# Designing a minibinder for a conserved Sulfolobus protein

The target is a conserved protein from Sulfolobus acidocaldarius, possibly a single domain of it. Its binding site spans two helical stretches and the loops beside them, mixing hydrophobic patches with charged side chains. The binder is a helical miniprotein of 79 residues.

Target sequence: MVAKTYKIISIDMKDQSDLKKFIYVDERCVSQVLRELPDEAFISHACELYKYLIQYKNIRIKSRTVLFLLLLLGTDNISKALNIMKEKPSGTMYQIICCNTEKGHVNKSFNLNKKLRELLSENAIHSLEWLS

Starting binder: MSRKEKMRKLMEKLAEIPAGKKFLEENPDHLEEFFEELEEGGNEDNAFYLLLMMVTRVLIEQPEDAEEIIEEFRDIARE

At the start, binder helix 4 runs from target Leu112, past His45, toward Tyr52 and Tyr56. Binder helix 5 lies along the target helix carrying Arg117 and Ile125. All structures and binding effects described here are computed, and none is measured. Each round mutates the parent sequence, meaning the best design so far, and is compared with it.

## Along the target's Arg117 helix

Q: What do the binder mutations Leu59→Phe, Arg74→Tyr and Arg78→His do in round 1?

A: The variant is predicted to bind much more weakly, so the parent stays. In the parent, binder Leu59 and Arg74 rest against target Ile125, Arg74 pairs with target Glu122, and Arg78 lies against target Glu118. Removing positive charge beside these glutamates may hurt, but the variant cannot be placed reliably enough to tell.

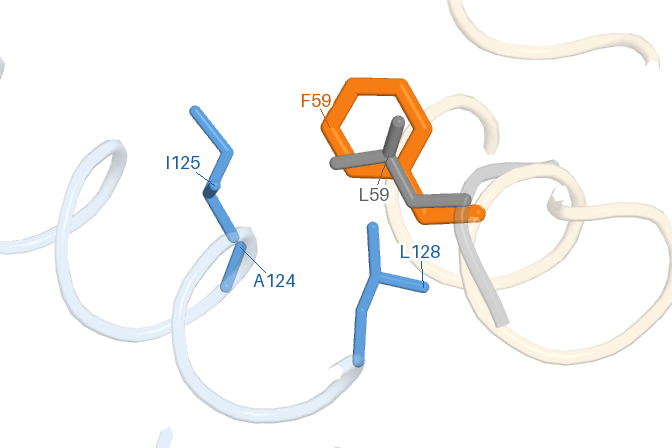
Binder Leu59→Phe near target Ala124, Ile125 and Leu128, with the old side chain gray, the new one orange and the target residues blue. Only one of the repeated predictions is pictured each time, with dashes for its possible hydrogen bonds; some don't hold up in repeat predictions, and the text doesn't count them.

Q: Round 2 tries Arg3→Gln, Asn46→Glu and Arg78→Glu. What follows?

A: These mutations are expected to reduce affinity and are dropped. Binder Gln3 removes a positive charge near target Arg117, but binder Glu46 only grazes the target loop where asparagine sat against Ser109. The salt bridge from binder Glu33 to target Lys108 also disappears, suggesting a looser hold on that loop.

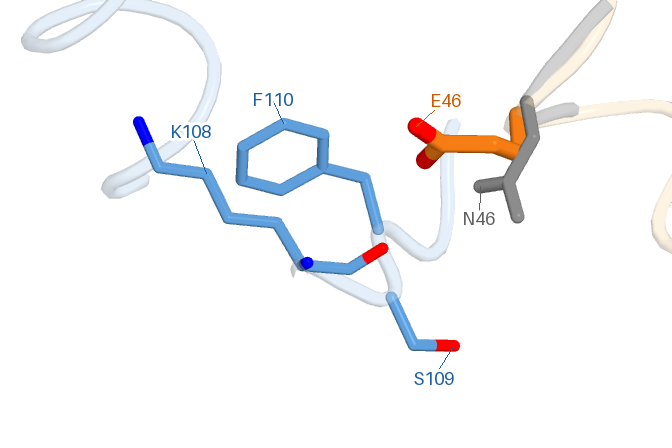
Binder Asn46→Glu beside target Lys108, Ser109 and Phe110.

## Helix 4 and the target's His45 face

Q: How does helix 4 respond to Tyr49→Phe, Met53→Leu and Ile60→Met in round 3?

A: This design is predicted to bind much more tightly and becomes the parent sequence. Binder Phe49 gives up tyrosine's hydrogen bonds to the target backbone, yet keeps its neighbours, target Ala41, His45, Lys108 and Phe110, and adds Ser44. Binder Leu53 newly reaches target Glu48, while binder Met60 covers the same patch as isoleucine: target Leu49, Tyr52, Leu53, Tyr56 and Leu131. A better nonpolar fit is plausible, though no single mutation can be credited.

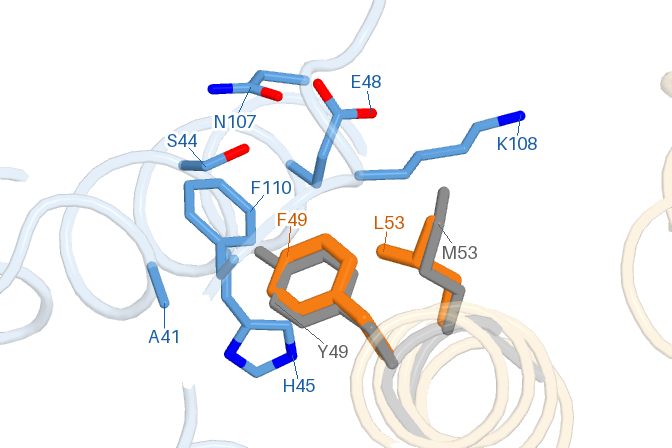
Binder Tyr49→Phe and Met53→Leu among target Ala41, Ser44, His45, Glu48, Lys108 and Phe110.

Q: What comes of Leu52→Met, Arg57→Val and Arg74→Ser in round 4?

A: The set is predicted to be very harmful and is discarded, with no dependable bound arrangement. Binder Leu52 normally touches target His45 and Leu120, and binder Arg57 just brushes target Tyr52. Serine cannot replace binder Arg74's salt bridge to target Glu122, which may contribute.

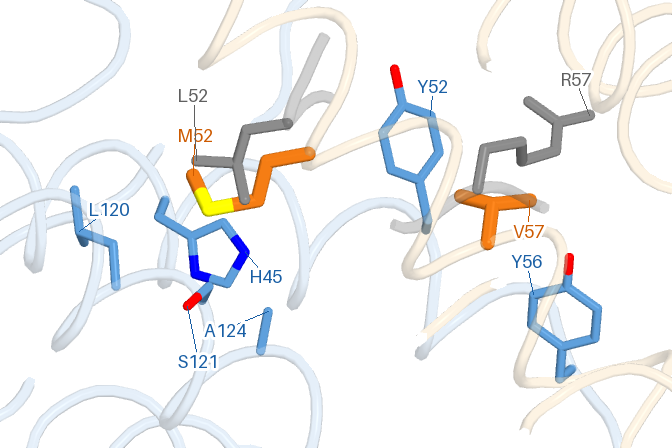
Binder Leu52→Met and Arg57→Val with target His45, Tyr52, Tyr56 and Leu120.

Q: Round 5 shrinks three side chains through Phe23→Gly, Phe49→Ala and Ile70→Val. What is the effect?

A: Much weaker binding is predicted, without a clear placement, and the parent stands. Alanine removes the ring lying against target His45 and Phe110, and valine shortens a side chain touching target Ile125. Binder Phe23 hardly meets the target, but glycine there could destabilize helix 2.

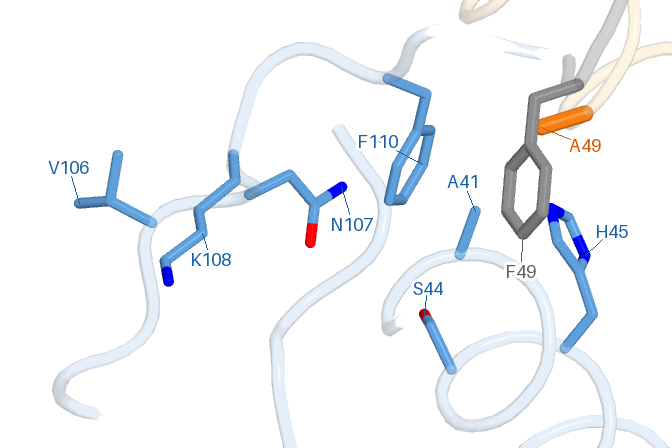
Binder Phe49→Ala amid target Ala41, Ser44, His45, Lys108 and Phe110.

Q: How do Phe49→Asp, Thr56→Met and Met60→Phe fare in round 6?

A: They are expected to reduce affinity sharply and are not kept. The new contacts are uncertain. Binder Asp49 would put charge where a nonpolar ring sat, Met56 lacks the hydroxyl that bonds to target His45, and binder Phe60 may be too rigid for the patch around target Tyr56.

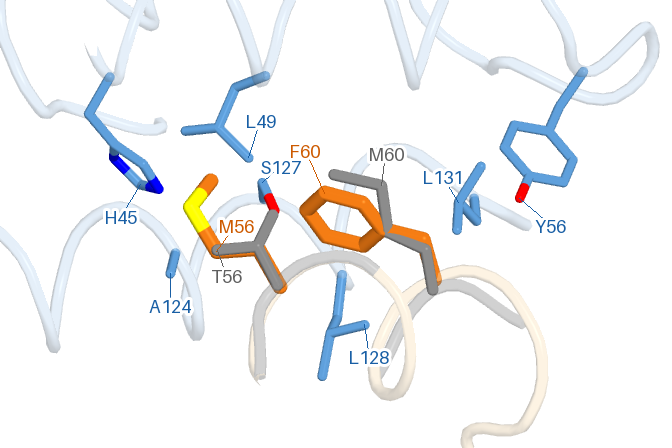
Binder Met60→Phe and Thr56→Met, laid onto the parent's pose, near target His45, Leu49, Tyr56 and Leu131.

Q: What happens with Leu52→Thr, Met60→Val and Glu79→Gln in round 7?

A: The variant is predicted to bind far more weakly, leaving the parent unchanged. Binder Thr52 only skims target His45 and Leu120, and binder Gln79 remains marginal beside target Arg117. Binder Val60 retains just target Leu53 and Tyr56, so it may be too short to span that hydrophobic patch.

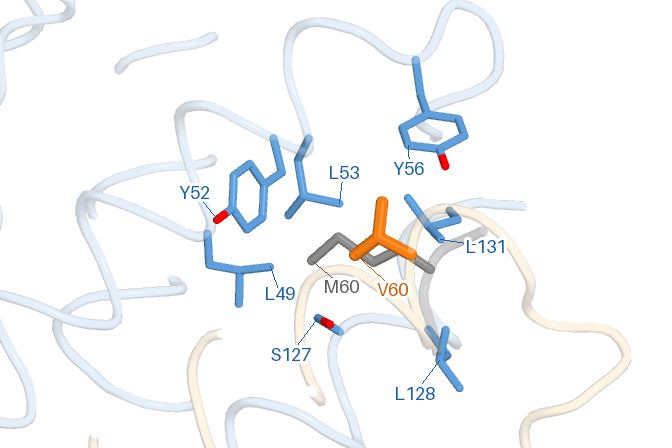
Binder Met60→Val facing target Leu49, Tyr52, Leu53, Tyr56 and Leu131.

## The binder's tail and outer helices

Q: Round 8 brings Lys22→Arg, Glu36→Arg and Glu79→Ser. What changes?

A: The mutations are expected to enhance affinity, and all three enter the parent sequence. Binder Ser79 makes a backbone hydrogen bond to target Arg117, which glutamate scarcely reached. Binder positions 22 and 36, in helices 2 and 3, have no lasting target contact before or after, so contacts cannot explain any part they play.

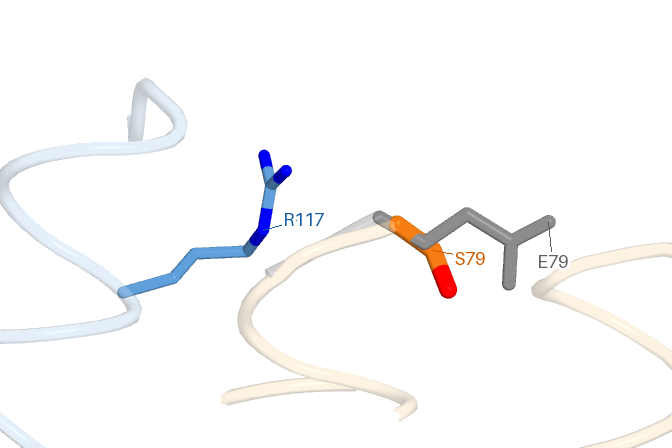
Binder Glu79→Ser next to target Arg117.

## Helices 4 and 5 across the site

Q: What is the result of Asp45→Met, Phe49→Gln and Leu59→Tyr in round 9?

A: They are predicted to be very harmful and are set aside. The binder sits differently: its Met45 touches target Leu112, Leu116 and Leu120 but lacks aspartate's hydrogen bond to the Leu112 backbone. Binder Gln49 bonds to target His45 while losing the ring's other neighbours, and binder position 59 moves from target Leu128 to Leu131 and Ser132. The new contacts apparently do not repay the losses.

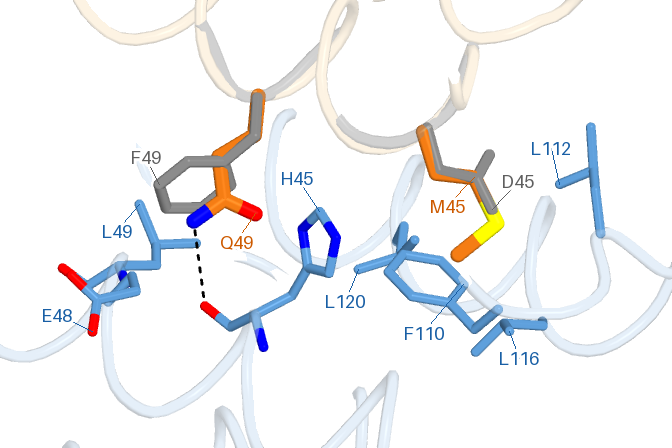
Binder Phe49→Gln and Asp45→Met, with the parent laid onto the new pose, near target His45, Phe110, Leu112 and Leu120.

Q: Where do Phe49→Met, Leu52→Gly and Arg78→Glu lead in round 10?

A: Predicted binding is much weaker, so the parent remains. Binder Met49 touches target Leu112 but loses Ser44 and Lys108. Binder Gly52 makes no stable contact and may loosen its helix, while binder Glu78 puts negative charge beside target Glu118, probably causing repulsion.

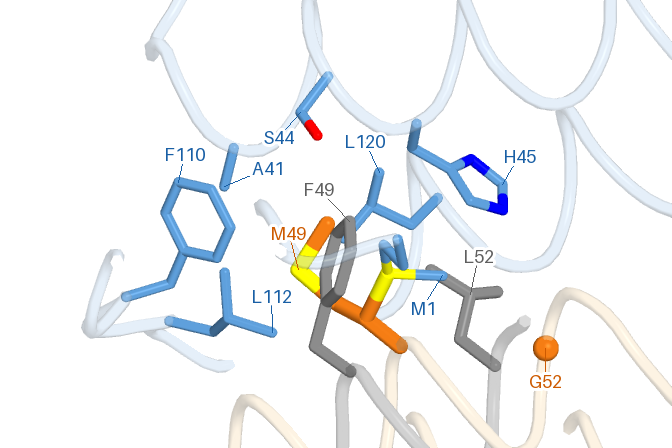
Binder Phe49→Met and Leu52→Gly with target Ala41, His45, Phe110, Leu112 and Leu120.

Q: Round 11 combines Asp45→Glu, Ile70→Val and Phe73→Tyr. How does it compare?

A: Although conservative, these mutations are expected to reduce affinity greatly and are rejected. No trustworthy complex emerges. In the parent, binder Asp45 bonds to the backbone of target Leu112, while binder Ile70 and Phe73 meet target Ile125 and Ser121, respectively. One or more of these positions may be sensitive to side-chain size.

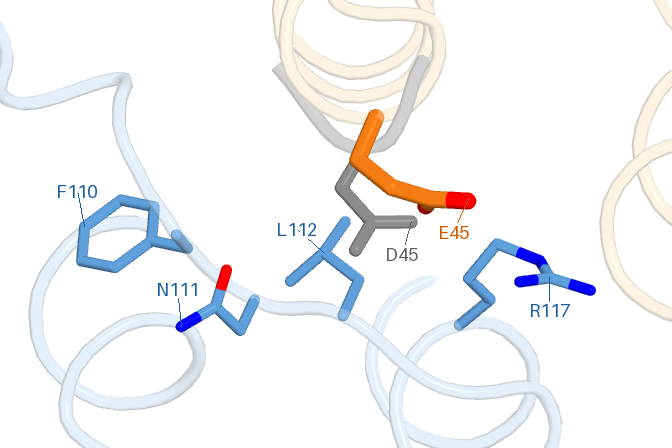
Binder Asp45→Glu beside target Phe110, Asn111, Leu112 and Arg117.

Q: What do Glu33→Trp, Met60→Ile and Ala77→Ile produce in round 12?

A: This variant is predicted to bind much more weakly and is dropped. Binder Trp33 trades the salt bridge with target Lys108 for contact with Val106, and binder Ile77 loses the backbone hydrogen bond to target Arg117. Binder Ile60 touches more of its patch than methionine does in the current parent, so the cost may lie elsewhere, including binder Phe49 slipping from target Ala41 and Lys108.

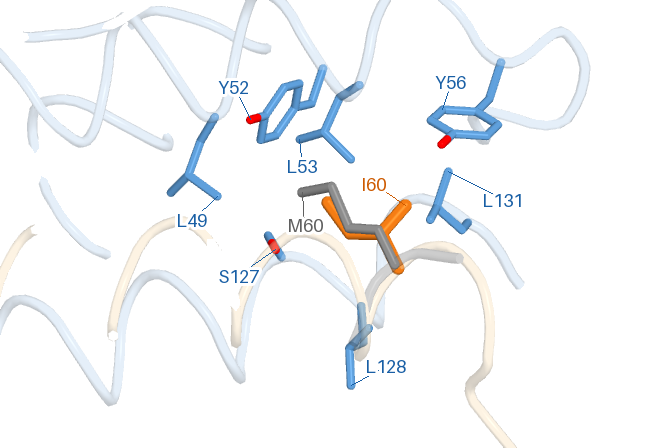
Binder Met60→Ile against target Tyr52, Leu53, Tyr56, Leu128 and Leu131.

Q: In round 13, what follows from Phe49→Leu, Leu52→Ala and Leu59→Ala?

A: The combination is predicted to be very harmful, and the parent is retained. The mutations trim side chains facing target Phe110, Leu120 and Leu128, respectively. Together they may remove too much nonpolar surface, although the variant's position is too uncertain to confirm this.

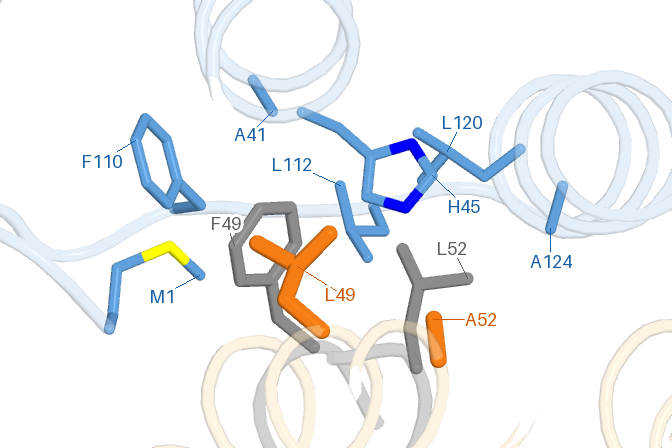
Binder Phe49→Leu and Leu52→Ala near target His45, Phe110, Leu112 and Leu120.

Q: How do Phe49→Ser, Leu52→Gln and Ser79→Asp perform in round 14?

A: A large drop in affinity is expected, so none is kept. Polar groups replace both hydrophobic side chains beside target His45, and the tail gains a charge near target Arg117. Losing the ring is a plausible cause, but there is no reliable complex to inspect.

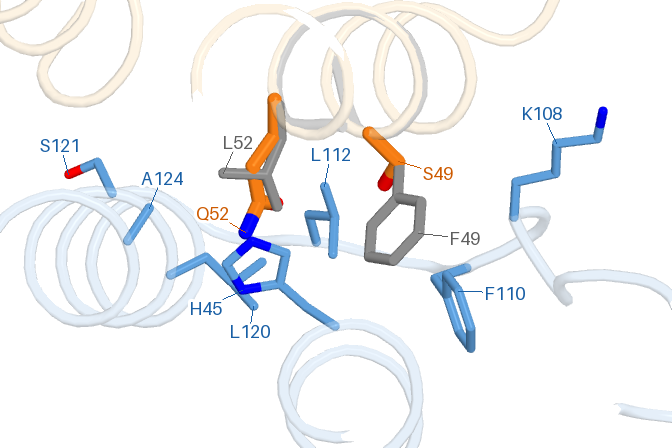
Binder Phe49→Ser and Leu52→Gln, laid onto the parent's pose, with target His45, Lys108, Phe110 and Leu120.

Q: Round 15 restores starting residues through Arg36→Glu, Phe49→Tyr and Met60→Ile. What happens?

A: The design is predicted to bind far more weakly and is not adopted. Binder Tyr49 hydrogen-bonds to target Ser44 and the His45 backbone but leaves Ala41. Binder Ile60 still covers its patch, and Glu36 stays clear of the target. Because binder Leu53 is still present, it seems unlikely to explain round 3 by itself.

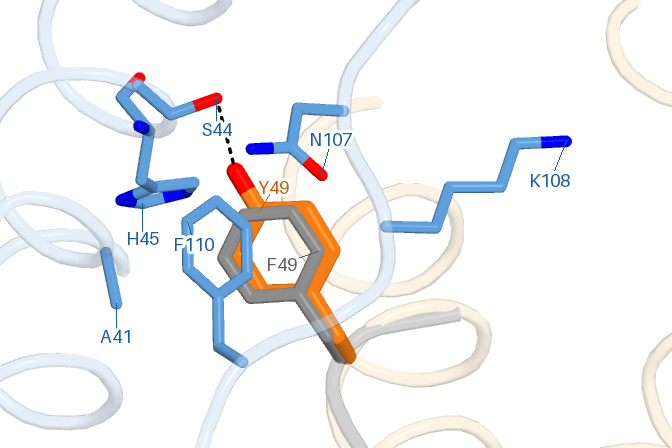
Binder Phe49→Tyr among target Ala41, Ser44, His45, Lys108 and Phe110.

Q: What is the effect of Phe48→Leu, Arg74→Lys and Arg78→Val in round 16?

A: They are expected to reduce affinity substantially, and the parent holds. The binder shifts, with its Leu48 losing the ring's contacts to target Leu112 and Arg117. Binder Lys74 pairs with target Glu129 instead of Glu122, and binder Val78 leaves target Glu118. Keeping a charge does not guarantee keeping its partner.

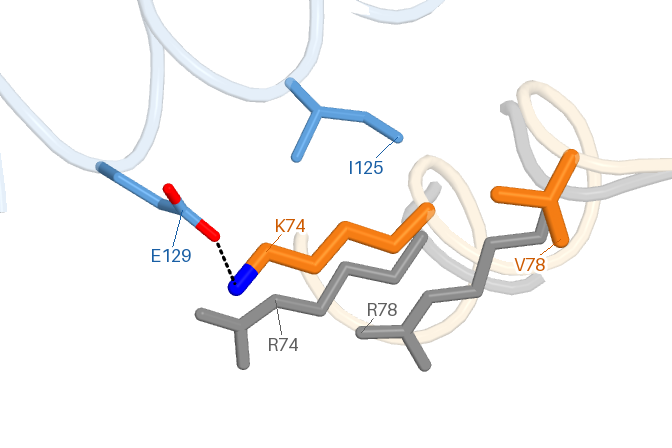
Binder Arg74→Lys and Arg78→Val, with the parent laid onto the new pose, beside target Ile125 and Glu129.

## From target His45 to Leu128

Q: What do Phe49→Leu, Leu52→Asn and Gln62→Ser do in round 17?

A: They are predicted to be very harmful and are left behind. Binder Asn52 gains hydrogen bonds to target His45 and the Leu120 backbone, but binder Leu49 touches only target Phe110 and Leu112. Binder loop position 62 stays off the interface. Reduced packing at binder position 49, plus the lost salt bridge to target Lys108, may outweigh the new bonds.

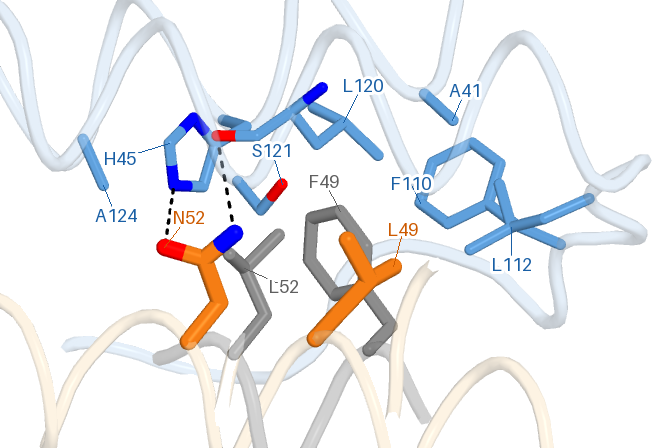
Binder Phe49→Leu and Leu52→Asn with target His45, Phe110, Leu112 and Leu120.

Q: Round 18 tries His30→Tyr, Leu52→Ser and Glu71→Lys. What follows?

A: The variant is predicted to bind more tightly and becomes the parent sequence. Binder Ser52 exchanges leucine's packing for a hydrogen bond to target His45, while binder Phe48 takes over contact with target Leu120. Binder Tyr30, in helix 3, newly rests on target His105, and binder Lys71 has no consistent target partner. Either serine or tyrosine could help, but their effects are not separated.

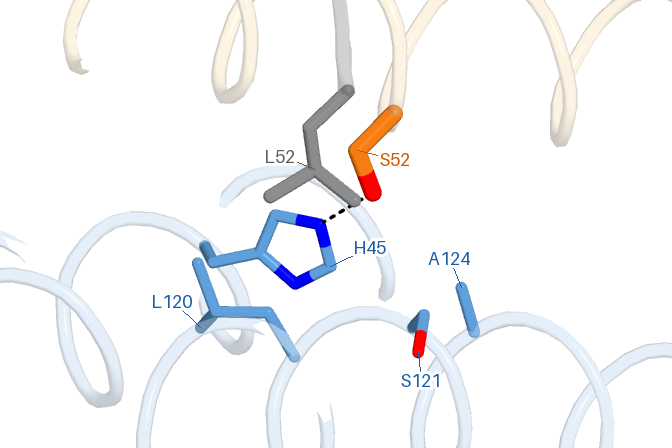
Binder Leu52→Ser near target His45, Leu120, Ser121 and Ala124.

Q: How do Leu53→Arg, Leu59→Tyr and Met60→Leu fare in round 19?

A: Much weaker binding is predicted, and the parent stays. Binder Arg53 forms a salt bridge with target Glu48 but gives up packing against His45 and Tyr52. Binder Tyr59 still meets target Leu128, whereas binder Leu60 loses target Tyr56. Binder Arg57 also loses its hydrogen bond to target Gln55. The added charge pair seems insufficient compensation.

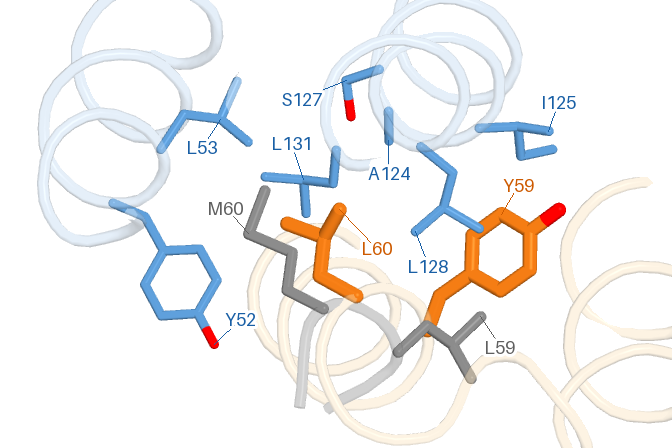
Binder Met60→Leu and Leu59→Tyr beside target Tyr52, Leu53, Leu128 and Leu131.

## The whole interface

The best design is that of round 18, which has a confidently modelled interface and is predicted to bind much more tightly than the start. It carries Tyr49→Phe, Met53→Leu and Ile60→Met from round 3; Lys22→Arg, Glu36→Arg and Glu79→Ser from round 8; and His30→Tyr, Leu52→Ser and Glu71→Lys from round 18.

Final binder: MSRKEKMRKLMEKLAEIPAGKRFLEENPDYLEEFFRELEEGGNEDNAFFLLSLMVTRVLMEQPEDAEEIIKEFRDIARS

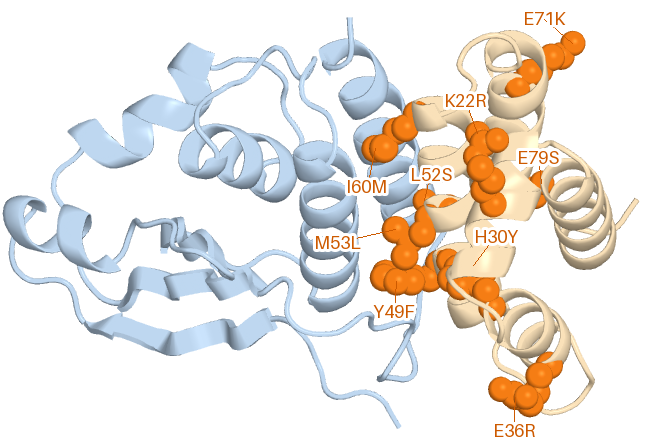
The final complex, with the target pale blue, the binder pale orange and side chains that differ from the start as orange spheres.

The predictions favor a largely nonpolar face on binder helix 4: phenylalanine at position 49 against target His45 and Phe110, leucine at 53 between target His45 and Tyr52, and flexible methionine at 60 across the patch around target Tyr56 and Leu131. Binder position 52 accommodates either leucine packing or a small serine that bonds to target His45.

Around this core, they favor binder Asp45 against the backbone of target Leu112, Phe48 beside target Leu120, and Leu59 on target Leu128. On binder helix 5, the preferred pattern is hydrophobic Ile70 and Phe73 over target Ile125, with arginines at 74 and 78 facing target Glu122 and Glu118. Small residues at binder positions 77 and 79 offer backbone hydrogen bonds to target Arg117.

The predictions disfavor replacing binder Phe49, shortening binder Met60 to valine, removing the helix 5 arginines, and trading broad packing for an isolated charge pair. Since every round changes several residues together, these preferences are inferred from combinations.